User: A tyrosine sits among glutamates on the strands of my target, the Helicobacter transcription elongation factor GreA. What does this site ask of an antibody Fv?

Target: MTIREFLNKIAELKAELEREKRRALAARIEKIRQRGDYAEVDVGLYADGREIGEKTYKVDKDDARRELREGMVL

Starting Fv: VH: EVQLVESGGGLVQPGGSLRLSCAASGFTLDGFPMNWVRQAPGKGLEWVGQIRDGDGTVTTHYAESVKGRFTISRDDSKNSLYLQMNSLKTEDTAVYYCARQSPAGGSLDYWGQGTTVTVSS VL: DIVMTQTPLSLSVTPGQPASISCKSSQSFVGWSGKLYVNWVLQKPGQSPQRLIYENSNRASGVPDRFSGSGSGTDFTLKISRVEAEDVGVYYCMQGDSPTTFGQGTKLEIK

Modelled complex:
Amino acid sequence: MTIREFLNKIAELKAELEREKRRALAARIEKIRQRGDYAEVDVGLYADGREIGEKTYKVDKDDARRELREGMVL
Amino acid sequence: EVQLVESGGGLVQPGGSLRLSCAASGFTLDGFPMNWVRQAPGKGLEWVGQIRDGDGTVTTHYAESVKGRFTISRDDSKNSLYLQMNSLKTEDTAVYYCARQSPAGGSLDYWGQGTTVTVSS
Amino acid sequence: DIVMTQTPLSLSVTPGQPASISCKSSQSFVGWSGKLYVNWVLQKPGQSPQRLIYENSNRASGVPDRFSGSGSGTDFTLKISRVEAEDVGVYYCMQGDSPTTFGQGTKLEIK
């Protein structure tokens, strides 16, 4: 997916989980792995500083190299 | 309270099949990467495989020693993880644990009690 | 595959004395902001494994402060400042990248 699609999906996921859990959520890039034509991006999900999950996304490798960093808060 | 409970272990002949279950409570299982880890009698821990979610896709990864024989799946309606083991070998004899993966260093923050699989003629 | 090599494989310690376990990785674990994908697991006799240390140096909930993790590059160390009888068990280092791999384990016994 493109960087725009990725950021939109993270924003939608955060909004959905914030409604369900009634807590503010943070999303953080935990790991980026280069995989041929794409970057594999692990995103940690947190509520009130506690882990509530981790999701993995395939992002365009040039977009990820340009726009994403491990440790980045989304 | 997070809890993982494995079941389905038993005695099986070489070449046989067995399905292990891991029931999760206190969290939504599809929210976290989940792992199977085994321990042969008197031996160390050996990673077996992992299941994780992304954007509408579920991916699985396996240790080379079990690839093609073992399949990890889950049932979100039952909040349960499964390990289908086919073409079992005596080397597969172990206690099998399910473990939840944390974003914190990819550590395994919760483990079940384990279920014992014995593959013997 | 990342190989994790532990030394020693067995350790016998007098109560109250320190213990040190070494773990060497075949590759460096360098993440952004210094995040390390090295973790420590303890399996007490007759029990399931439990998370002890995550991200090299952070104690899991309920772990006493006599346990500490340190290291960088490929060399990592778990230290117990004063061993107690309840610390007996097998200690594993592990790397948390995919695929996960464990060290061979270090059995800690009381002398």

Expert: That tyrosine is target Y46, and the site includes both acidic residues (E30, D42, E51, E54) and basic ones (K31, R33, K55). HC and LC mark the binder's heavy and light chains, each numbered sequentially. Every structure and outcome here is computed, with effects judged by how a predicted interface scores and nothing measured in a lab.

User: What does HC F32M/LC W32H do in the first round?

Expert: HC F32 rests against target I52 and G53, while LC W32 lies on target E70 and G71, with a backbone hydrogen bond to E70. The pair scores far below the start. No reliable binding pose emerges, and either lost ring could be responsible.

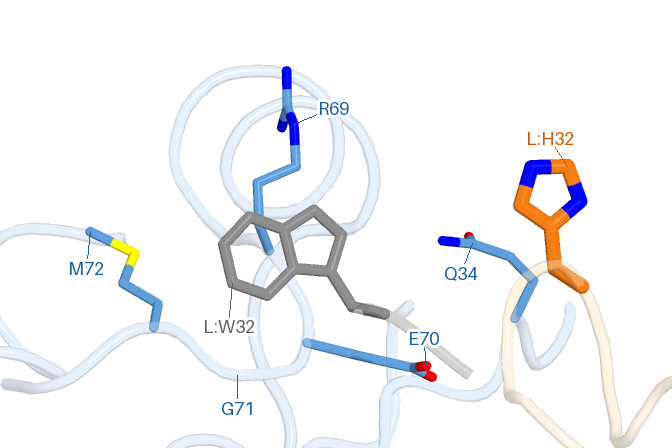
LC W32H is overlaid on the earlier pose near target E70 and G71, with the old side chain gray, the new one orange and target residues blue. Only one of the repeated predictions is pictured each time, with dashes for its possible hydrogen bonds; some don't hold up in repeat predictions, and the text doesn't count them.

User: And HC D53G/S102I?

Expert: HC D53 forms a salt bridge with target K55 and pairs backbones with T56; HC S102 hydrogen-bonds to target E51. This variant scores far below the start and cannot be placed with confidence. Losing polar partners for those charges is a plausible cause.

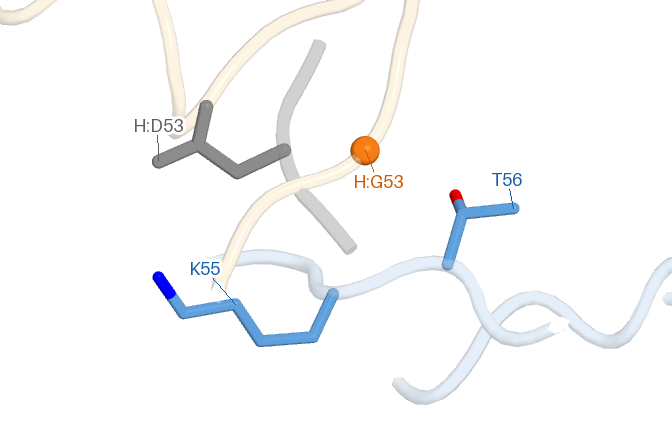
HC D53G is shown with target K55 and T56.

User: What about HC F32S alone?

Expert: It removes the ring lying on target I52 and G53, and scores far below the start. The pose becomes uncertain, suggesting that serine is too small and polar to replace that packing.

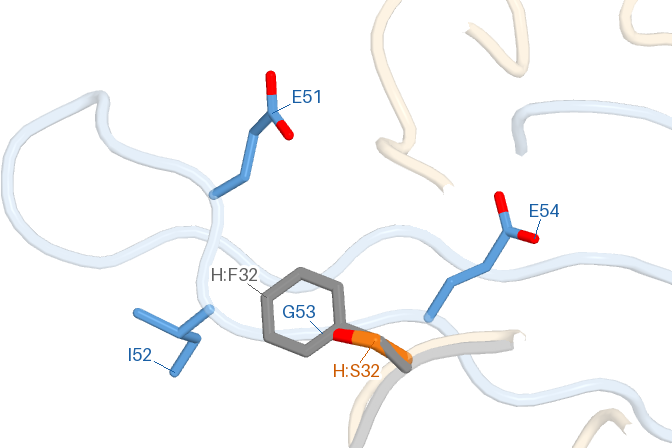
HC F32S is overlaid on the earlier pose beside target I52 and G53.

User: How does HC R52M/HC P103L/LC Y37S fare?

Expert: HC R52 bridges to target D42 and E54 and hydrogen-bonds to T56. HC P103 nestles among target E30, G44, Y46, E51 and E54, and LC Y37 touches target K31 and bonds to the E30 backbone. Together the substitutions score far below the start. With no dependable pose, their effects cannot be separated.

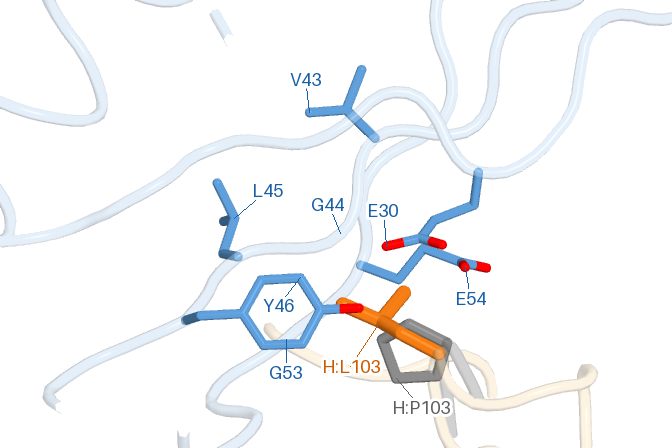
HC P103L is overlaid on the earlier pose among target E30, G44, Y46 and E54.

User: And HC P33K?

Expert: The proline sits against target E54. Lysine scores far below the start, which remains the current lead. No convincing pose forms despite the nearby acids; perhaps the loop, as it stands, needs proline's rigidity.

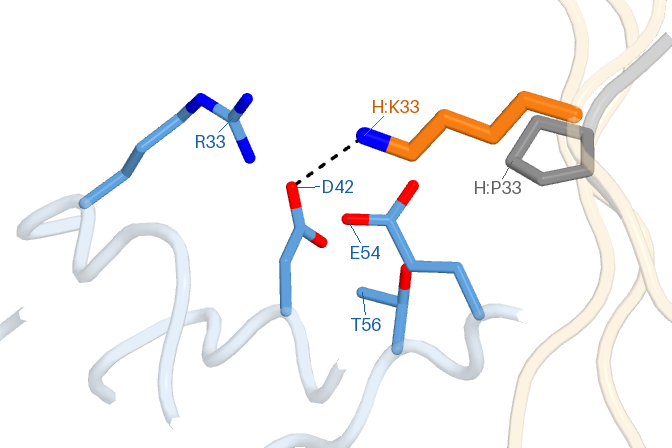
HC P33K is shown with target R33, D42, E54 and T56.

User: What happens with HC G31M/P33K/A104T?

Expert: HC G31 pairs backbones with target E54, HC P33 rests on that same residue, and HC A104 grazes target E51. The trio scores above the start and becomes the current lead. HC M31 keeps the backbone bond and adds packing against target L17, G53 and K55, while HC T104 meets target Y46. HC K33 takes over the salt bridges to target D42 and E54 from HC R52, which turns to target E40. Since lysine alone fares badly, it probably depends on one or both companions.

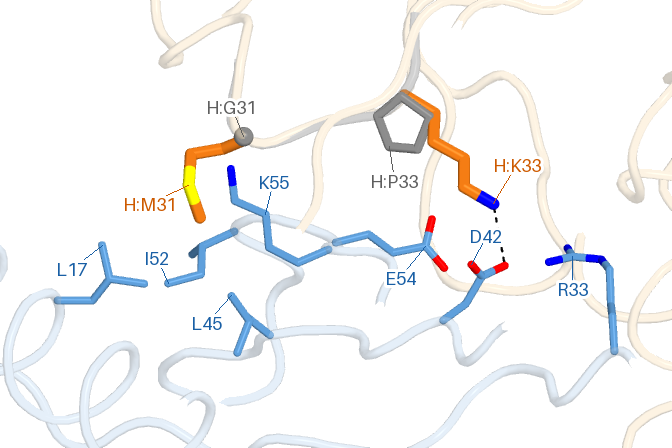
HC G31M and HC P33K are shown with target L17, D42, E54 and K55.

User: What about HC R52E/R100K?

Expert: HC R52 bridges to target E40 and touches T56, close to the like-charged target R33; HC R100 only brushes target E51. The result is about level with the current lead, which stays. HC E52 hydrogen-bonds to target T56, and HC K100 remains marginal. LC K35 gains a bridge to target E30 while HC K33 loses its bridge to target E54, so gains and losses may cancel.

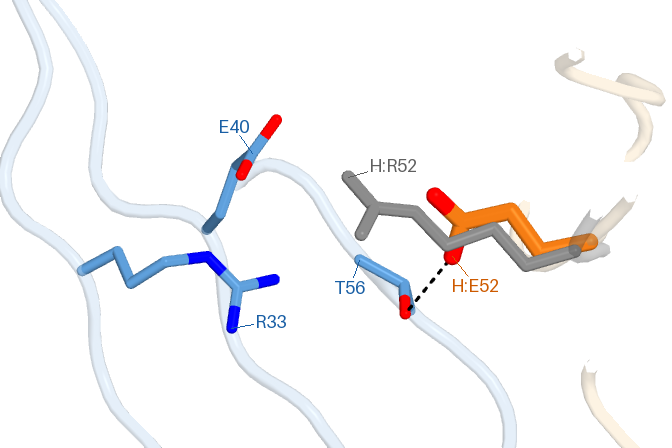
HC R52E is shown with target R33, E40 and T56.

User: And HC D30S/LC S33N?

Expert: HC D30 makes a backbone hydrogen bond to target K55, and LC S33 bonds to target E70. This pair scores above the current lead and is carried forward. Neither new residue holds the target appreciably, but HC T104 gains hydrogen bonds to target E30 and Y46, and LC W32 gains one to target E30. The benefit seems indirect and cannot be assigned to either substitution.

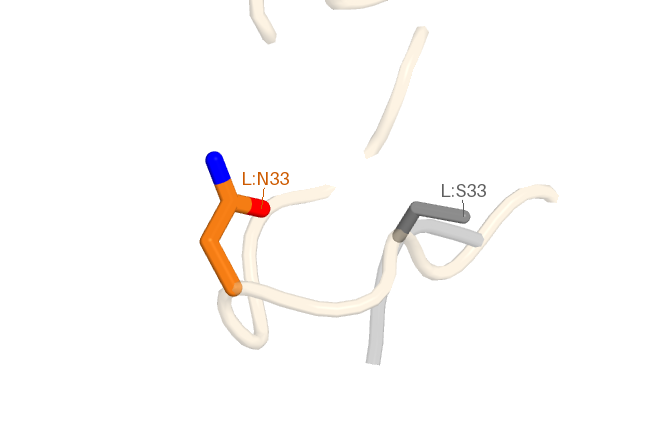
LC S33N is shown with the old binder overlaid on the new pose and no target residue near enough to draw.

User: What does HC G54A do?

Expert: The glycine just reaches target K55 and T56. Alanine scores below the current lead. It touches target T56, but HC R52 and HC D53 lose their contacts there. The methyl may rearrange the loop while offering little in return.

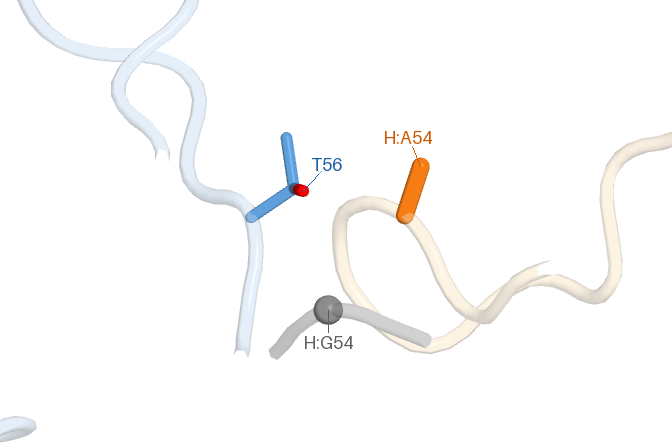
HC G54A is shown beside target T56.

User: And a round with HC R52E by itself?

Expert: The arginine now bridges to both target E40 and D42 and leans on T56. Reversing its charge scores far below the current lead, leaving no trustworthy pose. Repulsion from those acids is plausible, but it must depend on context: the earlier, tolerated version included HC R100K and lacked HC D30S/LC S33N.

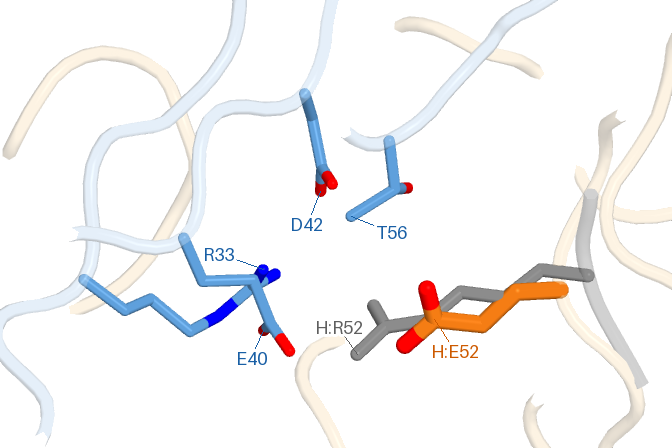
HC R52E is overlaid on the earlier pose near target R33, E40, D42 and T56.

User: How about HC F32T?

Expert: The phenylalanine still covers target I52 and G53. With threonine, the design scores far below the current lead. The new residue merely skims target E54, and HC T104 loses its bonds to target E30 and Y46. The ring may help seat neighboring loops too.

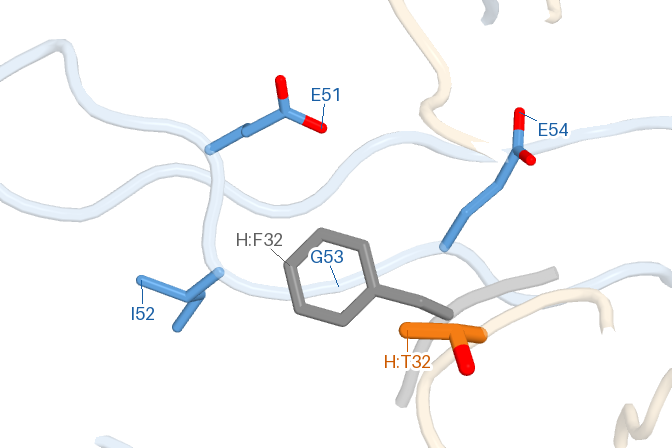
HC F32T is shown with target E51, I52, G53 and E54.

User: What comes of HC D55E/S102R/P103L?

Expert: HC D55 bridges to target K9 and touches M1 and Y57, HC S102 bonds to target E51, and HC P103 lies against target E51 and E54. The combination scores far below the current lead, and its placement is unresolved. All three side chains grow, so crowding is possible.

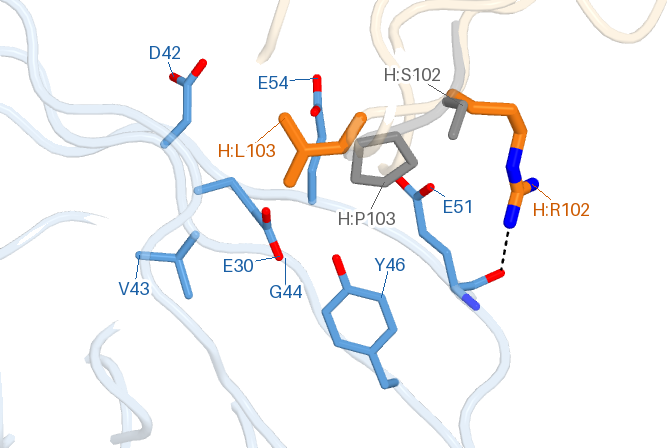
HC P103L and HC S102R are shown with target E30, Y46, E51 and E54.

User: And HC K33Y/R52Y?

Expert: HC K33 forms salt bridges with target D42 and E54, and HC R52 with target E40 and D42. The tyrosines score far below the current lead. HC Y33 hydrogen-bonds to target D42 and T56, and HC Y52 to target E40, but neutral hydroxyls probably compensate this acidic patch less well than positive charges.

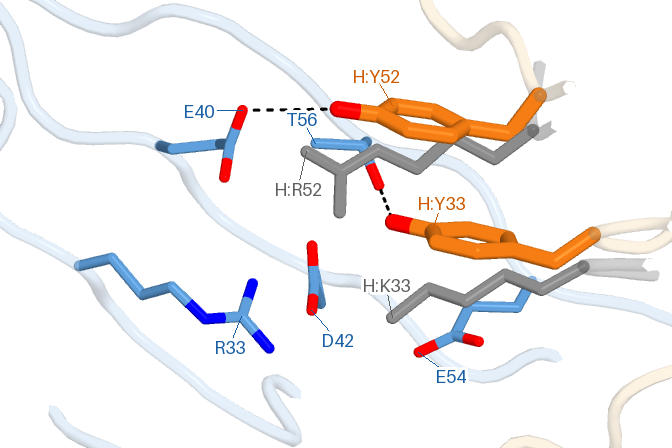
HC K33Y and HC R52Y are shown with target E40, D42, E54 and T56.

User: What about HC G54L?

Expert: Again the glycine has only glancing contact with target K55 and T56. Leucine scores above the current lead and takes its place. The pose shifts, with HC L54 lying across target E40, T56 and K58, and HC D55 replacing HC D53 as the backbone partner of target T56. Alanine prompts the same backbone exchange, so leucine's longer reach is probably what makes it pay.

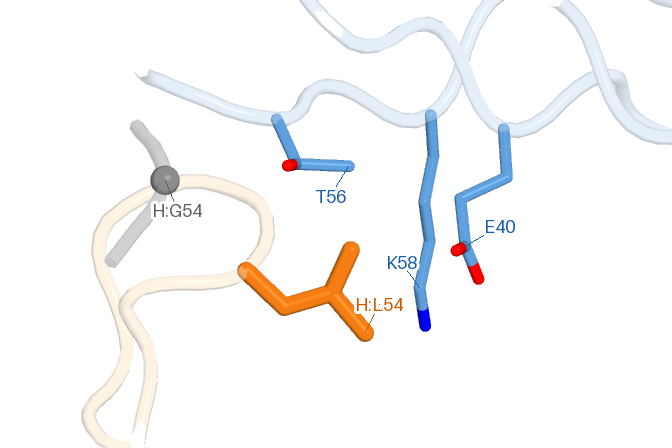
HC G54L is shown with target E40, T56 and K58.

User: How does HC D55W do?

Expert: The aspartate bonds to the backbones of target T56 and K58 and rests against K58. Tryptophan scores below the current lead. It spreads over target Y38, E40, T56, Y57 and K58, but HC L54 loses target E40 and K58, suggesting that the neighbors compete for one surface.

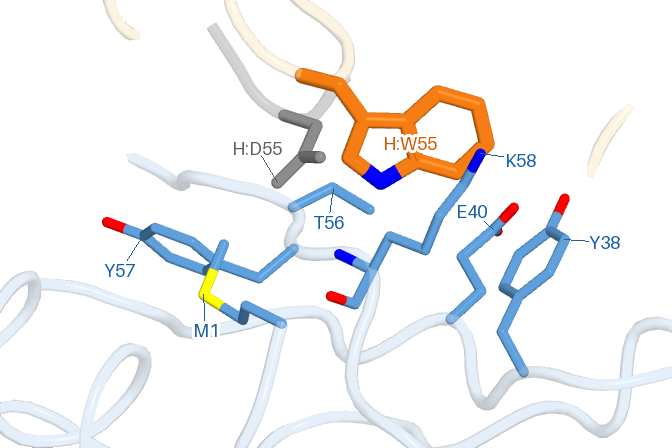
HC D55W is shown with target Y38, E40, T56, Y57 and K58.

User: And HC F32I/LC N33H?

Expert: HC F32 lies on target I52 and G53, while LC N33 hardly reaches target I32, L68 and R69. This round scores far below the current lead. LC H33 bonds to target R69 and the R65 backbone, but HC I32 has no lasting contact. Given the serine and threonine results, the missing ring is the likelier cause.

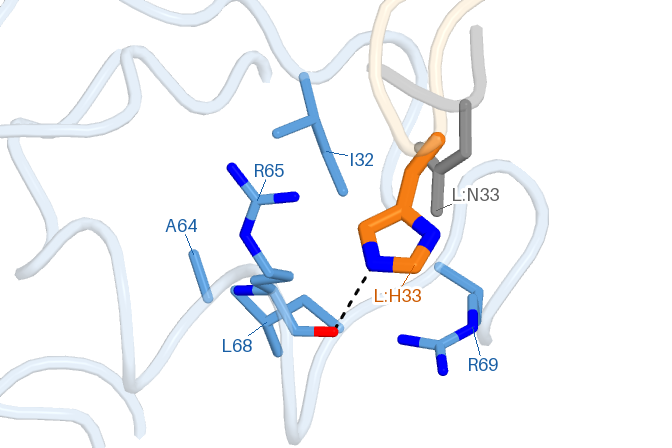
LC N33H is shown with target I32, R65, L68 and R69.

User: What does HC T104K change?

Expert: The threonine now hydrogen-bonds to target E51. Lysine scores about even with the current lead and is not kept. It rests against target E51 without a salt bridge, apparently trading one modest contact for another.

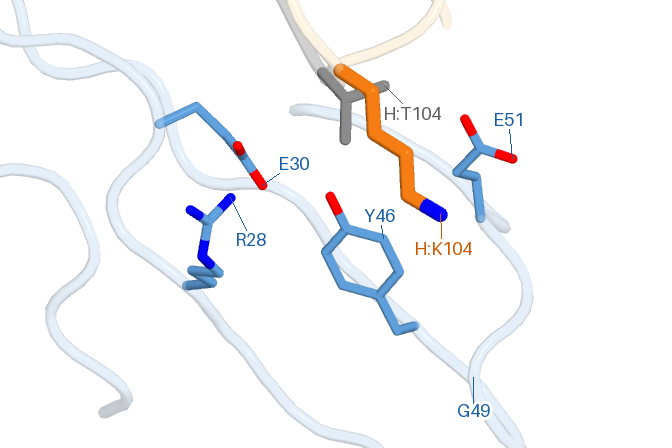
HC T104K is shown with target E30, Y46 and E51.

User: Which design ranks highest overall?

Expert: The one carrying HC D30S/G31M/P33K/G54L/A104T and LC S33N. It scores far above the start, with a confidently predicted interface.

Its sequence: VH: EVQLVESGGGLVQPGGSLRLSCAASGFTLSMFKMNWVRQAPGKGLEWVGQIRDLDGTVTTHYAESVKGRFTISRDDSKNSLYLQMNSLKTEDTAVYYCARQSPTGGSLDYWGQGTTVTVSS VL: DIVMTQTPLSLSVTPGQPASISCKSSQSFVGWNGKLYVNWVLQKPGQSPQRLIYENSNRASGVPDRFSGSGSGTDFTLKISRVEAEDVGVYYCMQGDSPTTFGQGTKLEIK

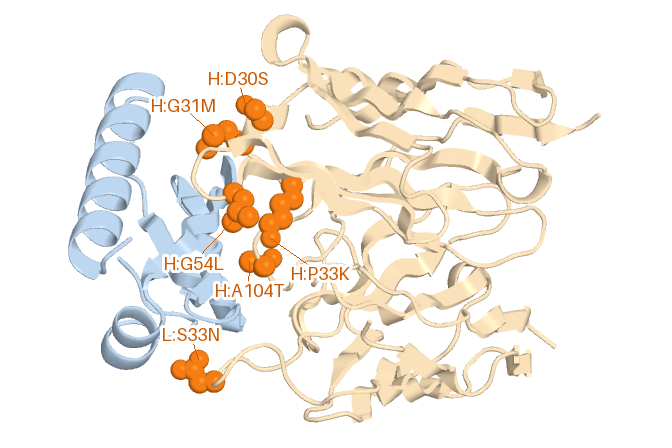
The whole final complex is shown with the target pale blue, the binder pale orange and side chains that differ from the start as orange spheres.

User: So what does this target want from a binder?

Expert: The predictions favor heavy-chain loops that follow the target strand from I52 to K58, with backbone pairing from HC M31 and HC D55. They favor phenylalanine at HC 32, where every variant with a replacement scores far lower, and a nonpolar side chain with leucine's reach at HC 54.

They also favor positive charges at HC 33 and HC 52 facing target E40, D42 and E54, although the lysine succeeds only in designs that also carry HC G31M/A104T. Compact HC S102 and HC P103 sit against target E51, and HC D53 pairs with target K55, though none is varied alone. HC 104 accepts threonine or lysine. In the final model, LC W32 lies between target strands and a helix, and LC D97 bridges to target R33.

The predictions argue against removing the HC 32 ring, swapping both positive charges for tyrosines, placing alanine at HC 54, or setting a bulky tryptophan at HC 55 beside the leucine.